Target, a HIT domain-containing protein from Bacteria (the chain shown may be one domain of it): MTDCVFCRIIATELPADVVAEDDEFLAFRDVQPRAKTHVLIVPKLHVDNLDGWLASGGSSDRMLTFVTTIAAQEGVSGRYRLITNVGEDAGQTVPHLHWHVLAGPRLPGF
Starting binder, a minibinder of 72 residues: QLSPRERAELRAYIARLFRSVLERMGEEPGSPPRSYEANARFLRRADPADFSPETLELIERFKARYRALQRQ

Everything here, structures and outcomes alike, is a computer prediction based on how a model judges the interface; nothing has been measured, and whether any of these designs really binds is unknown.

Does Ile14→Met make the binder–target association less stable? Yes, it is predicted to become much less stable, so the starting binder remains the template for the next variant. Residue 14 sits on the binder's first helix, where Ile14 rests against the target's Pro15. With Met14 the model offers no pose it trusts, so there are no new contacts to read. Met is also hydrophobic and of similar size, so neither the contacts nor simple chemistry explains so large a drop.

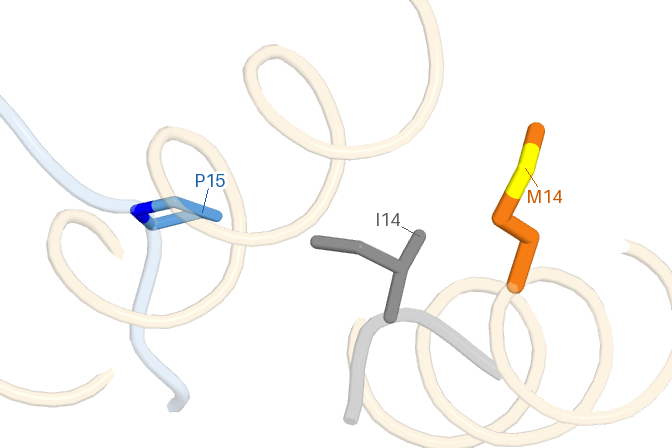
Ile14→Met on the binder, laid onto the earlier design's pose, with the old side chain in gray, the new one in orange and the target's Pro15 in blue. Each close-up shows one of several predicted models, with close polar atoms joined by dashes; only those that persist from model to model count as bonds in the text.

Please excuse the basic question, but what does Ile14→Ala/Phe18→Tyr/Arg24→Ile/Phe42→Tyr do to affinity for the target? It lowers the predicted affinity greatly, and the template is unchanged. On helix 1, Ile14 and Phe18 both touch the target's Pro15, while Arg24 forms a salt bridge with Asp17 and lies along Arg29. On helix 2, Phe42 covers Leu14 and Pro15. The variant's pose is too uncertain to show what replaces these contacts. One likely cost is charge: Ile24 cannot pair with Asp17 as Arg24 does. With four edits made together, though, the blame can't be divided.

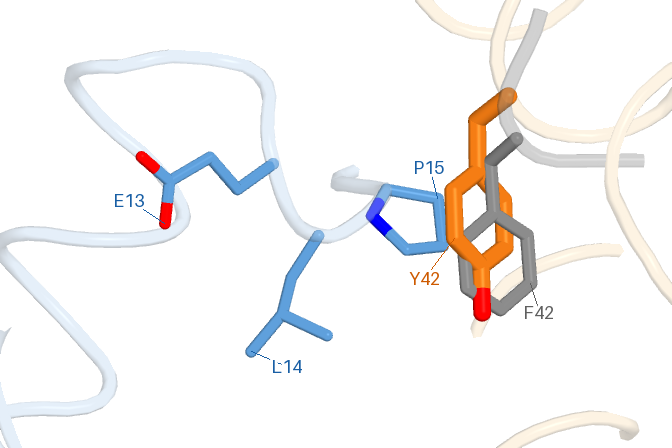
Phe42→Tyr on the binder, laid onto the earlier design's pose, near the target's Glu13, Leu14 and Pro15.

Would the Val21→Arg variant be preferred over the template for engaging the target? No, the template is predicted to bind much better, and it stays in place. Val21 is on helix 1, a small hydrophobic side chain lying against the target's Asp17. An Arg here might be expected to pair with that acid, but the model settles on no reliable pose, so no such pairing can be claimed. Perhaps the long, charged chain is simply too big for a spot that held a compact Val.

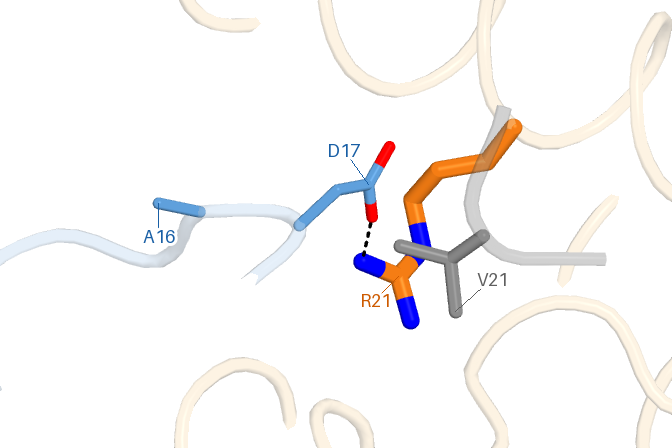
Val21→Arg on the binder, near the target's Ala16 and Asp17.

Does Tyr13→Leu make the association less stable? Yes, much less stable by prediction, and the template is kept. Tyr13, on helix 1, does two jobs: its side chain hydrogen-bonds to the backbone of the target's Pro15, and its ring lies against Val31. The variant has no dependable pose to compare. Leu is hydrophobic and could still cover Val31, but its side chain cannot form a hydrogen bond, which probably accounts for part of the loss.

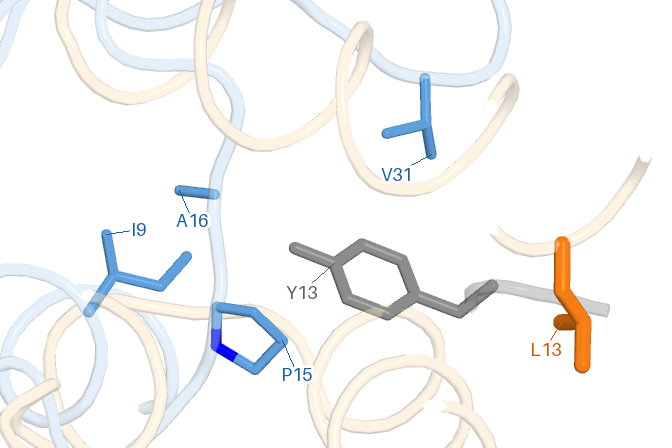
Tyr13→Leu on the binder, laid onto the earlier design's pose, near the target's Ile9, Pro15, Ala16 and Val31.

And what, if the question may be asked again, does Ile14→Glu/Arg34→Met do to affinity for the target? It reduces the predicted affinity by a wide margin, so the template carries on unaltered. Ile14 touches Pro15 of the target from helix 1; Arg34, on helix 2, forms a salt bridge with the target's Glu21. The model gives no clear picture of either new side chain. Met34 has no charge to offer Glu21, and Glu14 puts a charge where a hydrophobic side chain met a proline. Either change could hurt, and this variant cannot say which matters more.

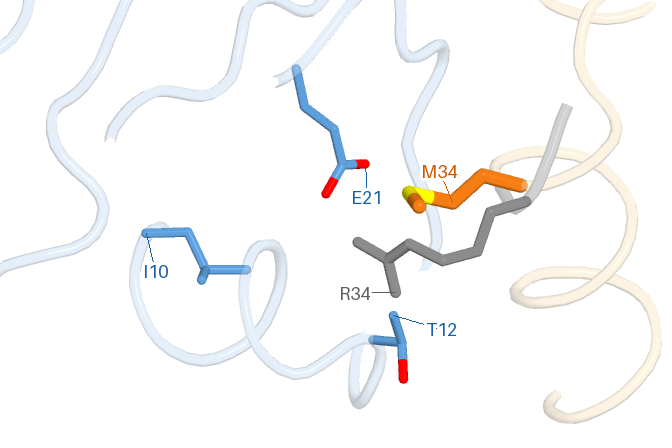
Arg34→Met on the binder, laid onto the earlier design's pose, near the target's Ile10, Thr12 and Glu21.

Would the Leu17→Val/Phe18→Gln/Val21→Ser/Arg41→Ile variant be preferred over the template? No, the template is predicted to bind far better. Three of these edits fall on helix 1. Leu17 is the busiest of them, touching the target's Pro15, Ala16, Asp17 and Val31; Phe18 meets Pro15, and Val21 meets Asp17. On helix 2, Arg41 hydrogen-bonds to Thr12. No trustworthy pose comes back for the variant. All three helix 1 edits shrink a hydrophobic side chain or make it polar, so lost hydrophobic cover is a reasonable suspect, though Arg41→Ile may contribute too.

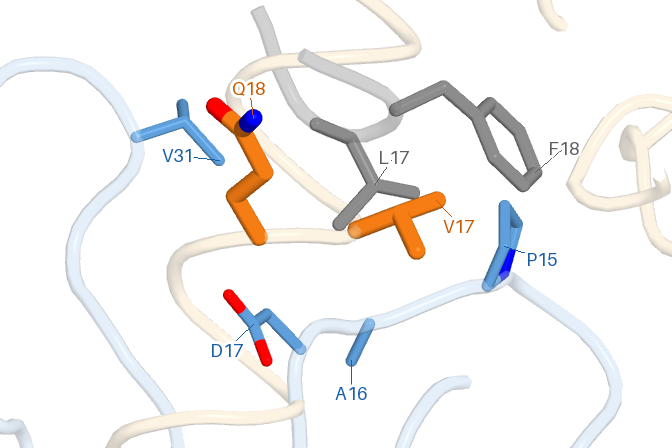
Leu17→Val and Phe18→Gln on the binder, laid onto the earlier design's pose, near the target's Pro15, Ala16, Asp17 and Val31.

Does Tyr13→Trp/Val21→Phe make the association less stable? Yes, the model expects a much less stable association, and the template holds. Tyr13 gives a hydrogen bond to the backbone of the target's Pro15 and covers Val31; Val21, two turns further along helix 1, lies against Asp17. Both edits bring in larger aromatic rings, and the resulting pose is not one to rely on. Extra bulk may be hard to fit here, but the two edits are not separated.

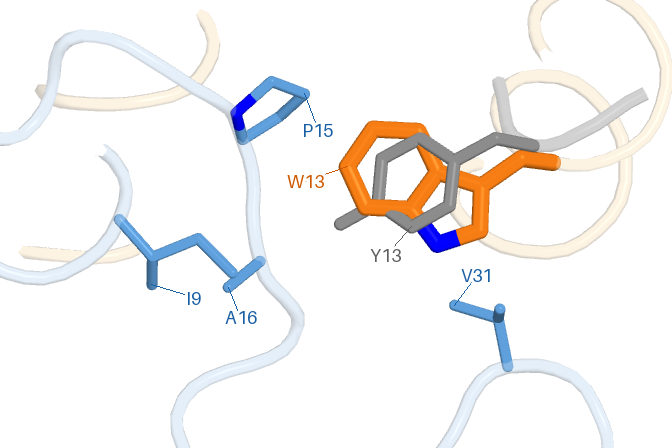
Tyr13→Trp on the binder, near the target's Ile9, Pro15, Ala16 and Val31.

What does Leu10→Ala/Arg16→Ala/Val21→Leu/Phe42→Trp do to affinity for the target? It raises the predicted affinity, and all four edits pass into the template. On helix 1, Leu10 has no steady contact, and Ala10 only grazes the target's Arg8 and Leu14. Arg16 lies over Val31 and Gln32; Ala16 keeps just Val31. Leu21 holds the same contact with Asp17 that Val21 had. On helix 2, Trp42 still covers Leu14 and Pro15 and adds a hydrogen bond to the backbone of Glu13. That added bond is a plausible source of the gain, but four edits share the credit. Elsewhere, Tyr13 now reaches Ile9 and Ile14 reaches Leu14, while Ser35, Ala38 and Asn39 each give up a contact.

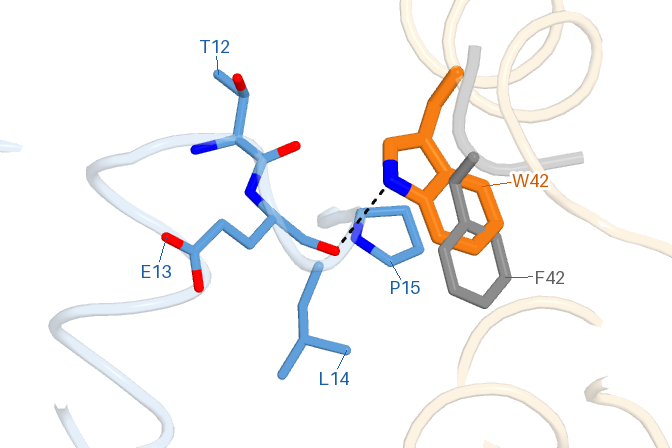
Phe42→Trp on the binder, near the target's Thr12, Glu13, Leu14 and Pro15.

Would the Glu23→Arg/Arg44→Glu variant be preferred over the template for engaging the target? Yes, it is predicted to bind better, and both edits are carried forward. Neither original residue has a steady contact with the target. On helix 1, Arg23 comes lightly up against the target's Val31 and Pro33; on helix 2, Glu44 still touches nothing. The binder's Ser20 also gains a contact with Val31. These are small changes, and they don't fully explain the improvement.

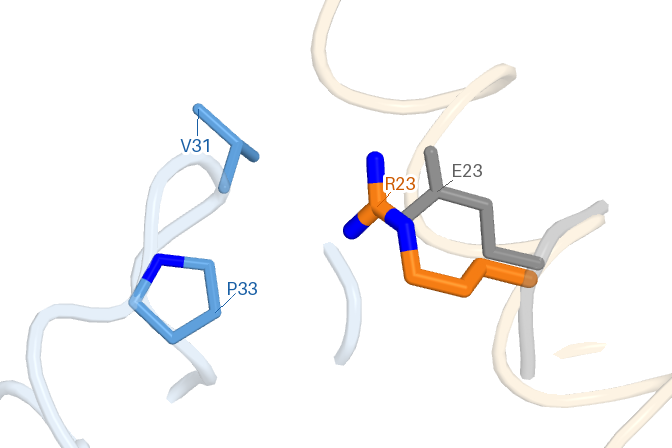
Glu23→Arg on the binder, near the target's Val31 and Pro33.

Does Glu6→Asn/Ile14→Phe/Arg24→Tyr/Asn39→Phe make the association less stable? Yes, much less stable, the model predicts, and the template is untouched. On helix 1, Glu6 lies close to the target's Asp3, a like charge; Ile14 covers Leu14 and Pro15; Arg24 keeps its salt bridge with Asp17. On helix 2, the side chain of Asn39 hydrogen-bonds to the backbone of Ala16. The variant's pose is too doubtful to show new contacts. Tyr24 cannot supply the positive charge that Asp17 meets in the template, which may be one of several losses.

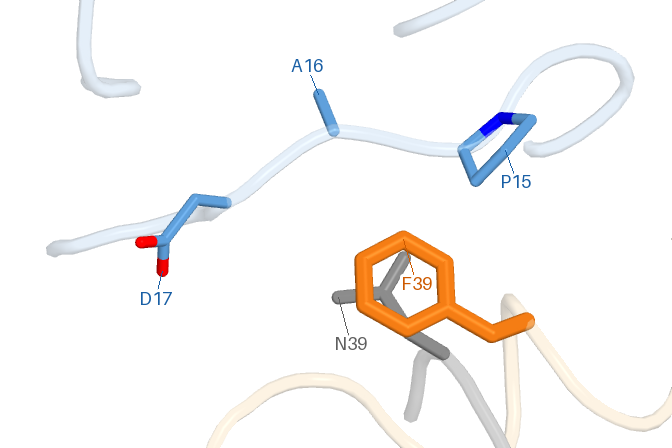
Asn39→Phe on the binder, near the target's Pro15, Ala16 and Asp17.

What becomes of affinity for the target with Glu6→Arg/Leu17→Glu/Arg24→Gln/Arg45→Ala? The predicted affinity falls steeply, and the template stands. Arg6 would swap a like charge near Asp3 for an opposite one, which sounds helpful. The other edits touch working contacts: Leu17 against Pro15, Ala16, Asp17 and Val31; Arg24 in its salt bridge with Asp17; and, on helix 2, Arg45 hydrogen-bonded to the backbone of Thr12. No solid pose emerges. Glu17 would put a negative charge beside the target's Asp17, a likely penalty, though not one this variant isolates.

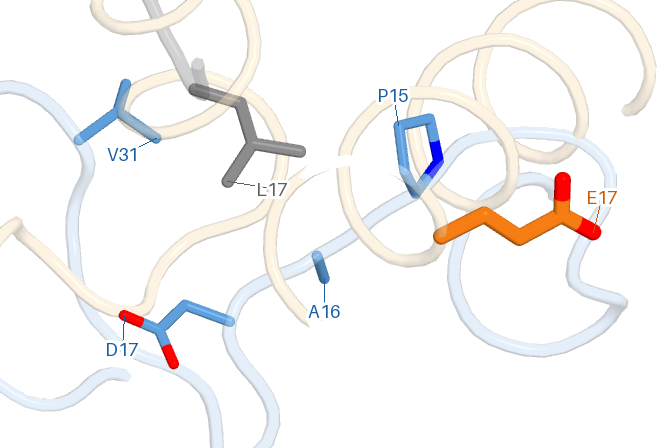
Leu17→Glu on the binder, laid onto the earlier design's pose, near the target's Pro15, Ala16, Asp17 and Val31.

Would the Glu6→Val/Ala16→Ser/Phe18→Asn/Arg24→Gln variant be preferred over the template? No, the template is predicted to bind much better. This time the pose is clear enough to read. Val6 still touches Asp3, and Ser16 still touches Val31. Phe18 had only a slight contact with Pro15, and Asn18 has none. Gln24 keeps a hydrogen bond to Asp17 but loses the salt bridge and the contact with Arg29. On helix 2, Asn39 trades its hydrogen bond to the backbone of Ala16 for contact with Pro15, and Trp42 loses one to the backbone of Thr12. The weaker, uncharged link to Asp17 probably counts against the variant, among these other changes.

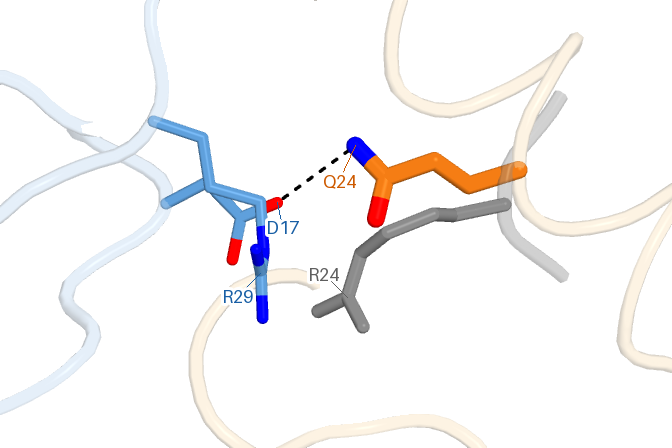
Arg24→Gln on the binder, near the target's Asp17 and Arg29.

Does Pro33→Ser make the association less stable? No, the association is predicted to become more stable, and Ser33 joins the template. Residue 33 is in the loop between the binder's first two helices, and it has no steady contact with the target before or after. The contacts therefore don't explain the gain. An effect on the loop itself is possible, since Pro restricts the backbone more than Ser does, but that is only a guess.

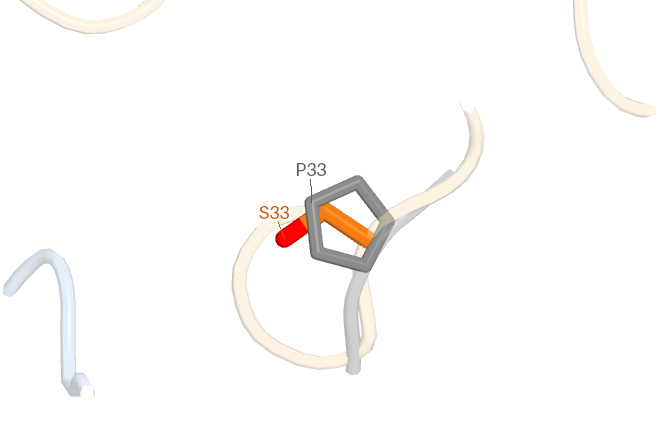
Pro33→Ser in a binder loop, with no target residue close enough to be drawn.

What does Glu6→Gln do to affinity for the target? It leaves the predicted affinity about where it was, and the template keeps Glu6. At this point on helix 1, Glu6 lies near the target's Asp3, acid beside acid. Gln6 removes the charge and keeps a faint contact with Asp3. Since removing the like charge brings no predicted benefit, the repulsion is probably weak here.

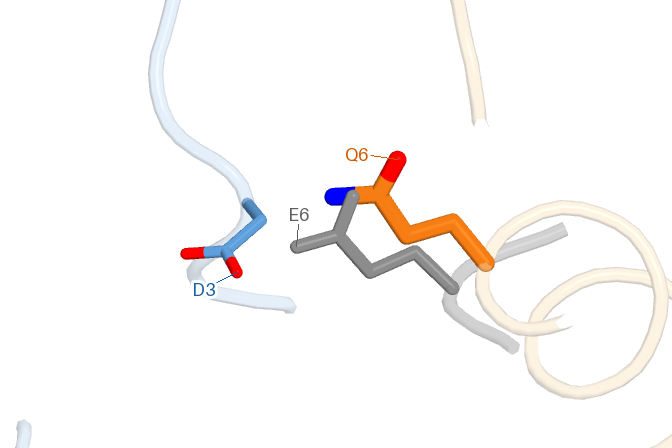
Glu6→Gln on the binder, near the target's Asp3.

Would the Ile14→Lys/Ser20→Glu variant be preferred over the template for engaging the target? No, the template is predicted to bind far better. Yet the contacts look much alike. Lys14 still touches Leu14 and Pro15, and Glu20 keeps Ser20's contact with Val31 while adding Pro33. Elsewhere, the binder's Leu2 gains Arg8 and Leu17 lets go of Asp17. Both edits set a charge against largely hydrophobic target residues, which likely costs more than the contacts reveal; which edit costs more is unknown.

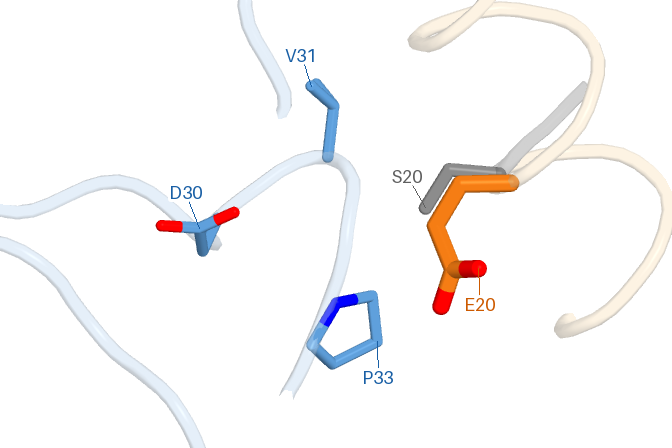
Ser20→Glu on the binder, near the target's Asp30, Val31 and Pro33.

Does Leu17→Lys/Leu21→Tyr make the association less stable? Yes, the prediction is for a much less stable association, and the template remains. These helix 1 neighbors work side by side: Leu17 covers Pro15, Ala16, Asp17 and Val31, and Leu21 adds to the cover on Asp17. The variant yields no pose worth reading. Lys17 might be drawn to Asp17, but it would also bring a charge in among Pro15, Ala16 and Val31, a probable drawback. Tyr21 may add to the trouble.

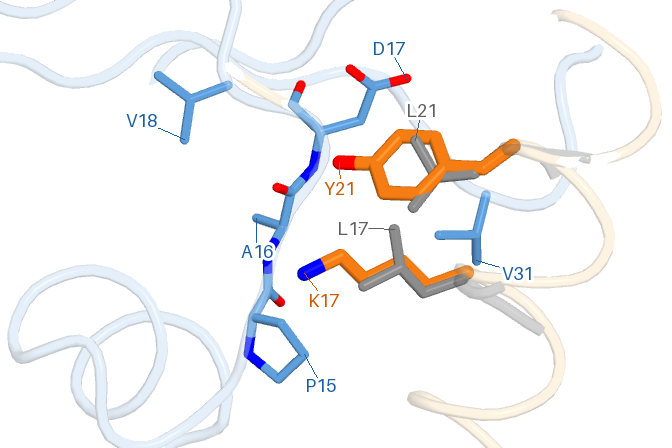
Leu17→Lys and Leu21→Tyr on the binder, laid onto the earlier design's pose, near the target's Pro15, Ala16, Asp17, Val18 and Val31.

What does Ile14→Leu do to affinity for the target? Very little: the predicted affinity is about the same, and the template keeps Ile14. Leu14 touches the target's Leu14 and Pro15 just as Ile14 does, one hydrophobic side chain standing in for another of equal size. Leu2 gains Arg8 and Leu17 loses Asp17, the same two shifts seen with Lys14 and Glu20, so those shifts alone are unlikely to explain that variant's large drop.

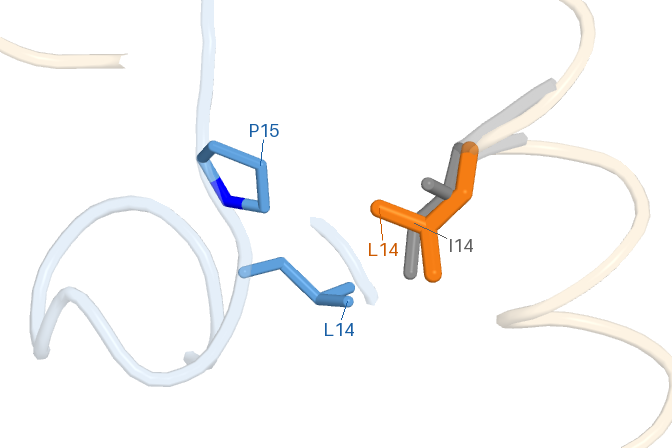
Ile14→Leu on the binder, near the target's Leu14 and Pro15.

Would the Leu17→Arg/Asn39→Leu variant be preferred over the template? No, the template is predicted to bind much better, and it is not replaced. Arg17 keeps Pro15, Ala16 and Val31, loses Asp17, and gains a hydrogen bond to the backbone of Arg29. On helix 2, Leu39 touches Pro15 but gives up Asn39's hydrogen bond to the backbone of Ala16. Ser20 gains a hydrogen bond to the backbone of Val31. New hydrogen bonds evidently don't make up for the losses in the model's view, perhaps because Arg17 sets a charge among hydrophobic neighbors.

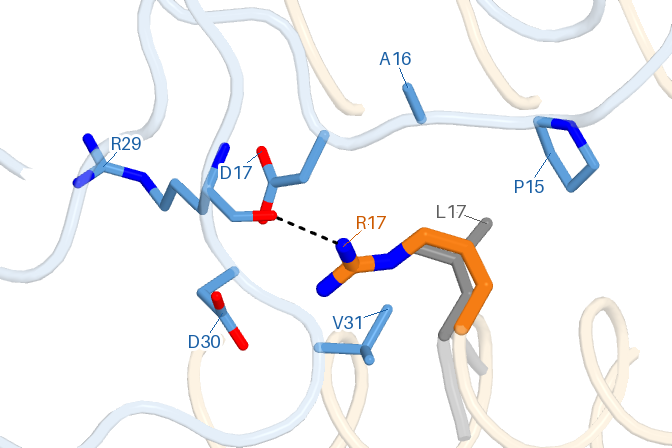
Leu17→Arg on the binder, near the target's Pro15, Ala16, Asp17, Arg29, Asp30 and Val31.

The overall best is therefore the template as it has stood since Pro33→Ser, predicted to bind far better than the starting binder. It carries Leu10→Ala/Arg16→Ala/Val21→Leu/Glu23→Arg/Pro33→Ser/Phe42→Trp/Arg44→Glu.

Final binder: QLSPRERAEARAYIAALFRSLLRRMGEEPGSPSRSYEANARWLERADPADFSPETLELIERFKARYRALQRQ

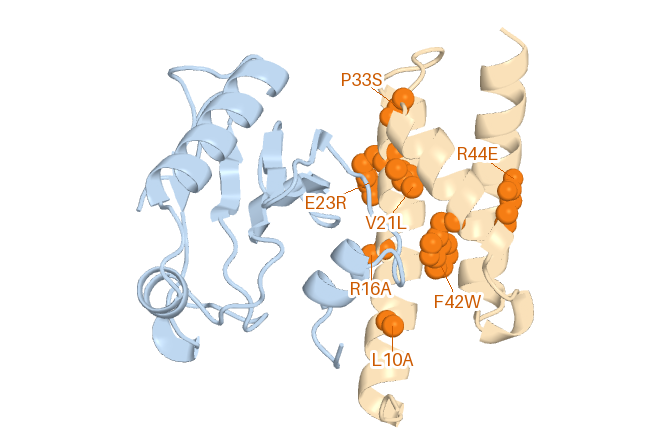
The whole final complex, with the target in pale blue, the binder in pale orange and the side chains that differ from the start as orange spheres.

What does this target want from a binder? The predictions favor a hydrophobic stripe on helix 1, set against the target's Leu14, Pro15, Ala16 and Val31. Position 14 wants Ile or Leu; Met, tried in the starting binder, fares badly for no clear reason, and Ala, Glu, Phe and Lys appear only in losing groups or pairs. Position 17 wants Leu: Val, Glu, Lys and Arg all accompany large predicted losses, though never alone. Position 13 favors Tyr, which joins a ring to a hydrogen bond with the backbone of Pro15. Position 21 suits a modest hydrophobic side chain, Val or Leu; Arg fails there by itself, while Ser, Phe and Tyr fail in company.

Around that stripe, polar groups need partners. Arg24 pairs with the target's Asp17, and every variant that replaces it does far worse, always with other edits present. On helix 2, Trp42 covers Pro15 and reaches the backbone of Thr12 and Glu13, while Asn39 and Arg45 hydrogen-bond to the backbones of Ala16 and Thr12. They look worth keeping, though none has been tested alone.

The predictions advise against placing charges within the hydrophobic stripe, even where an acid such as Asp17 lies nearby, and against assuming that a retained contact means retained affinity. Position 6 is more forgiving, since Glu and Gln come out alike. Residues away from the interface deserve attention too: Pro33→Ser helps by prediction without touching the target at all.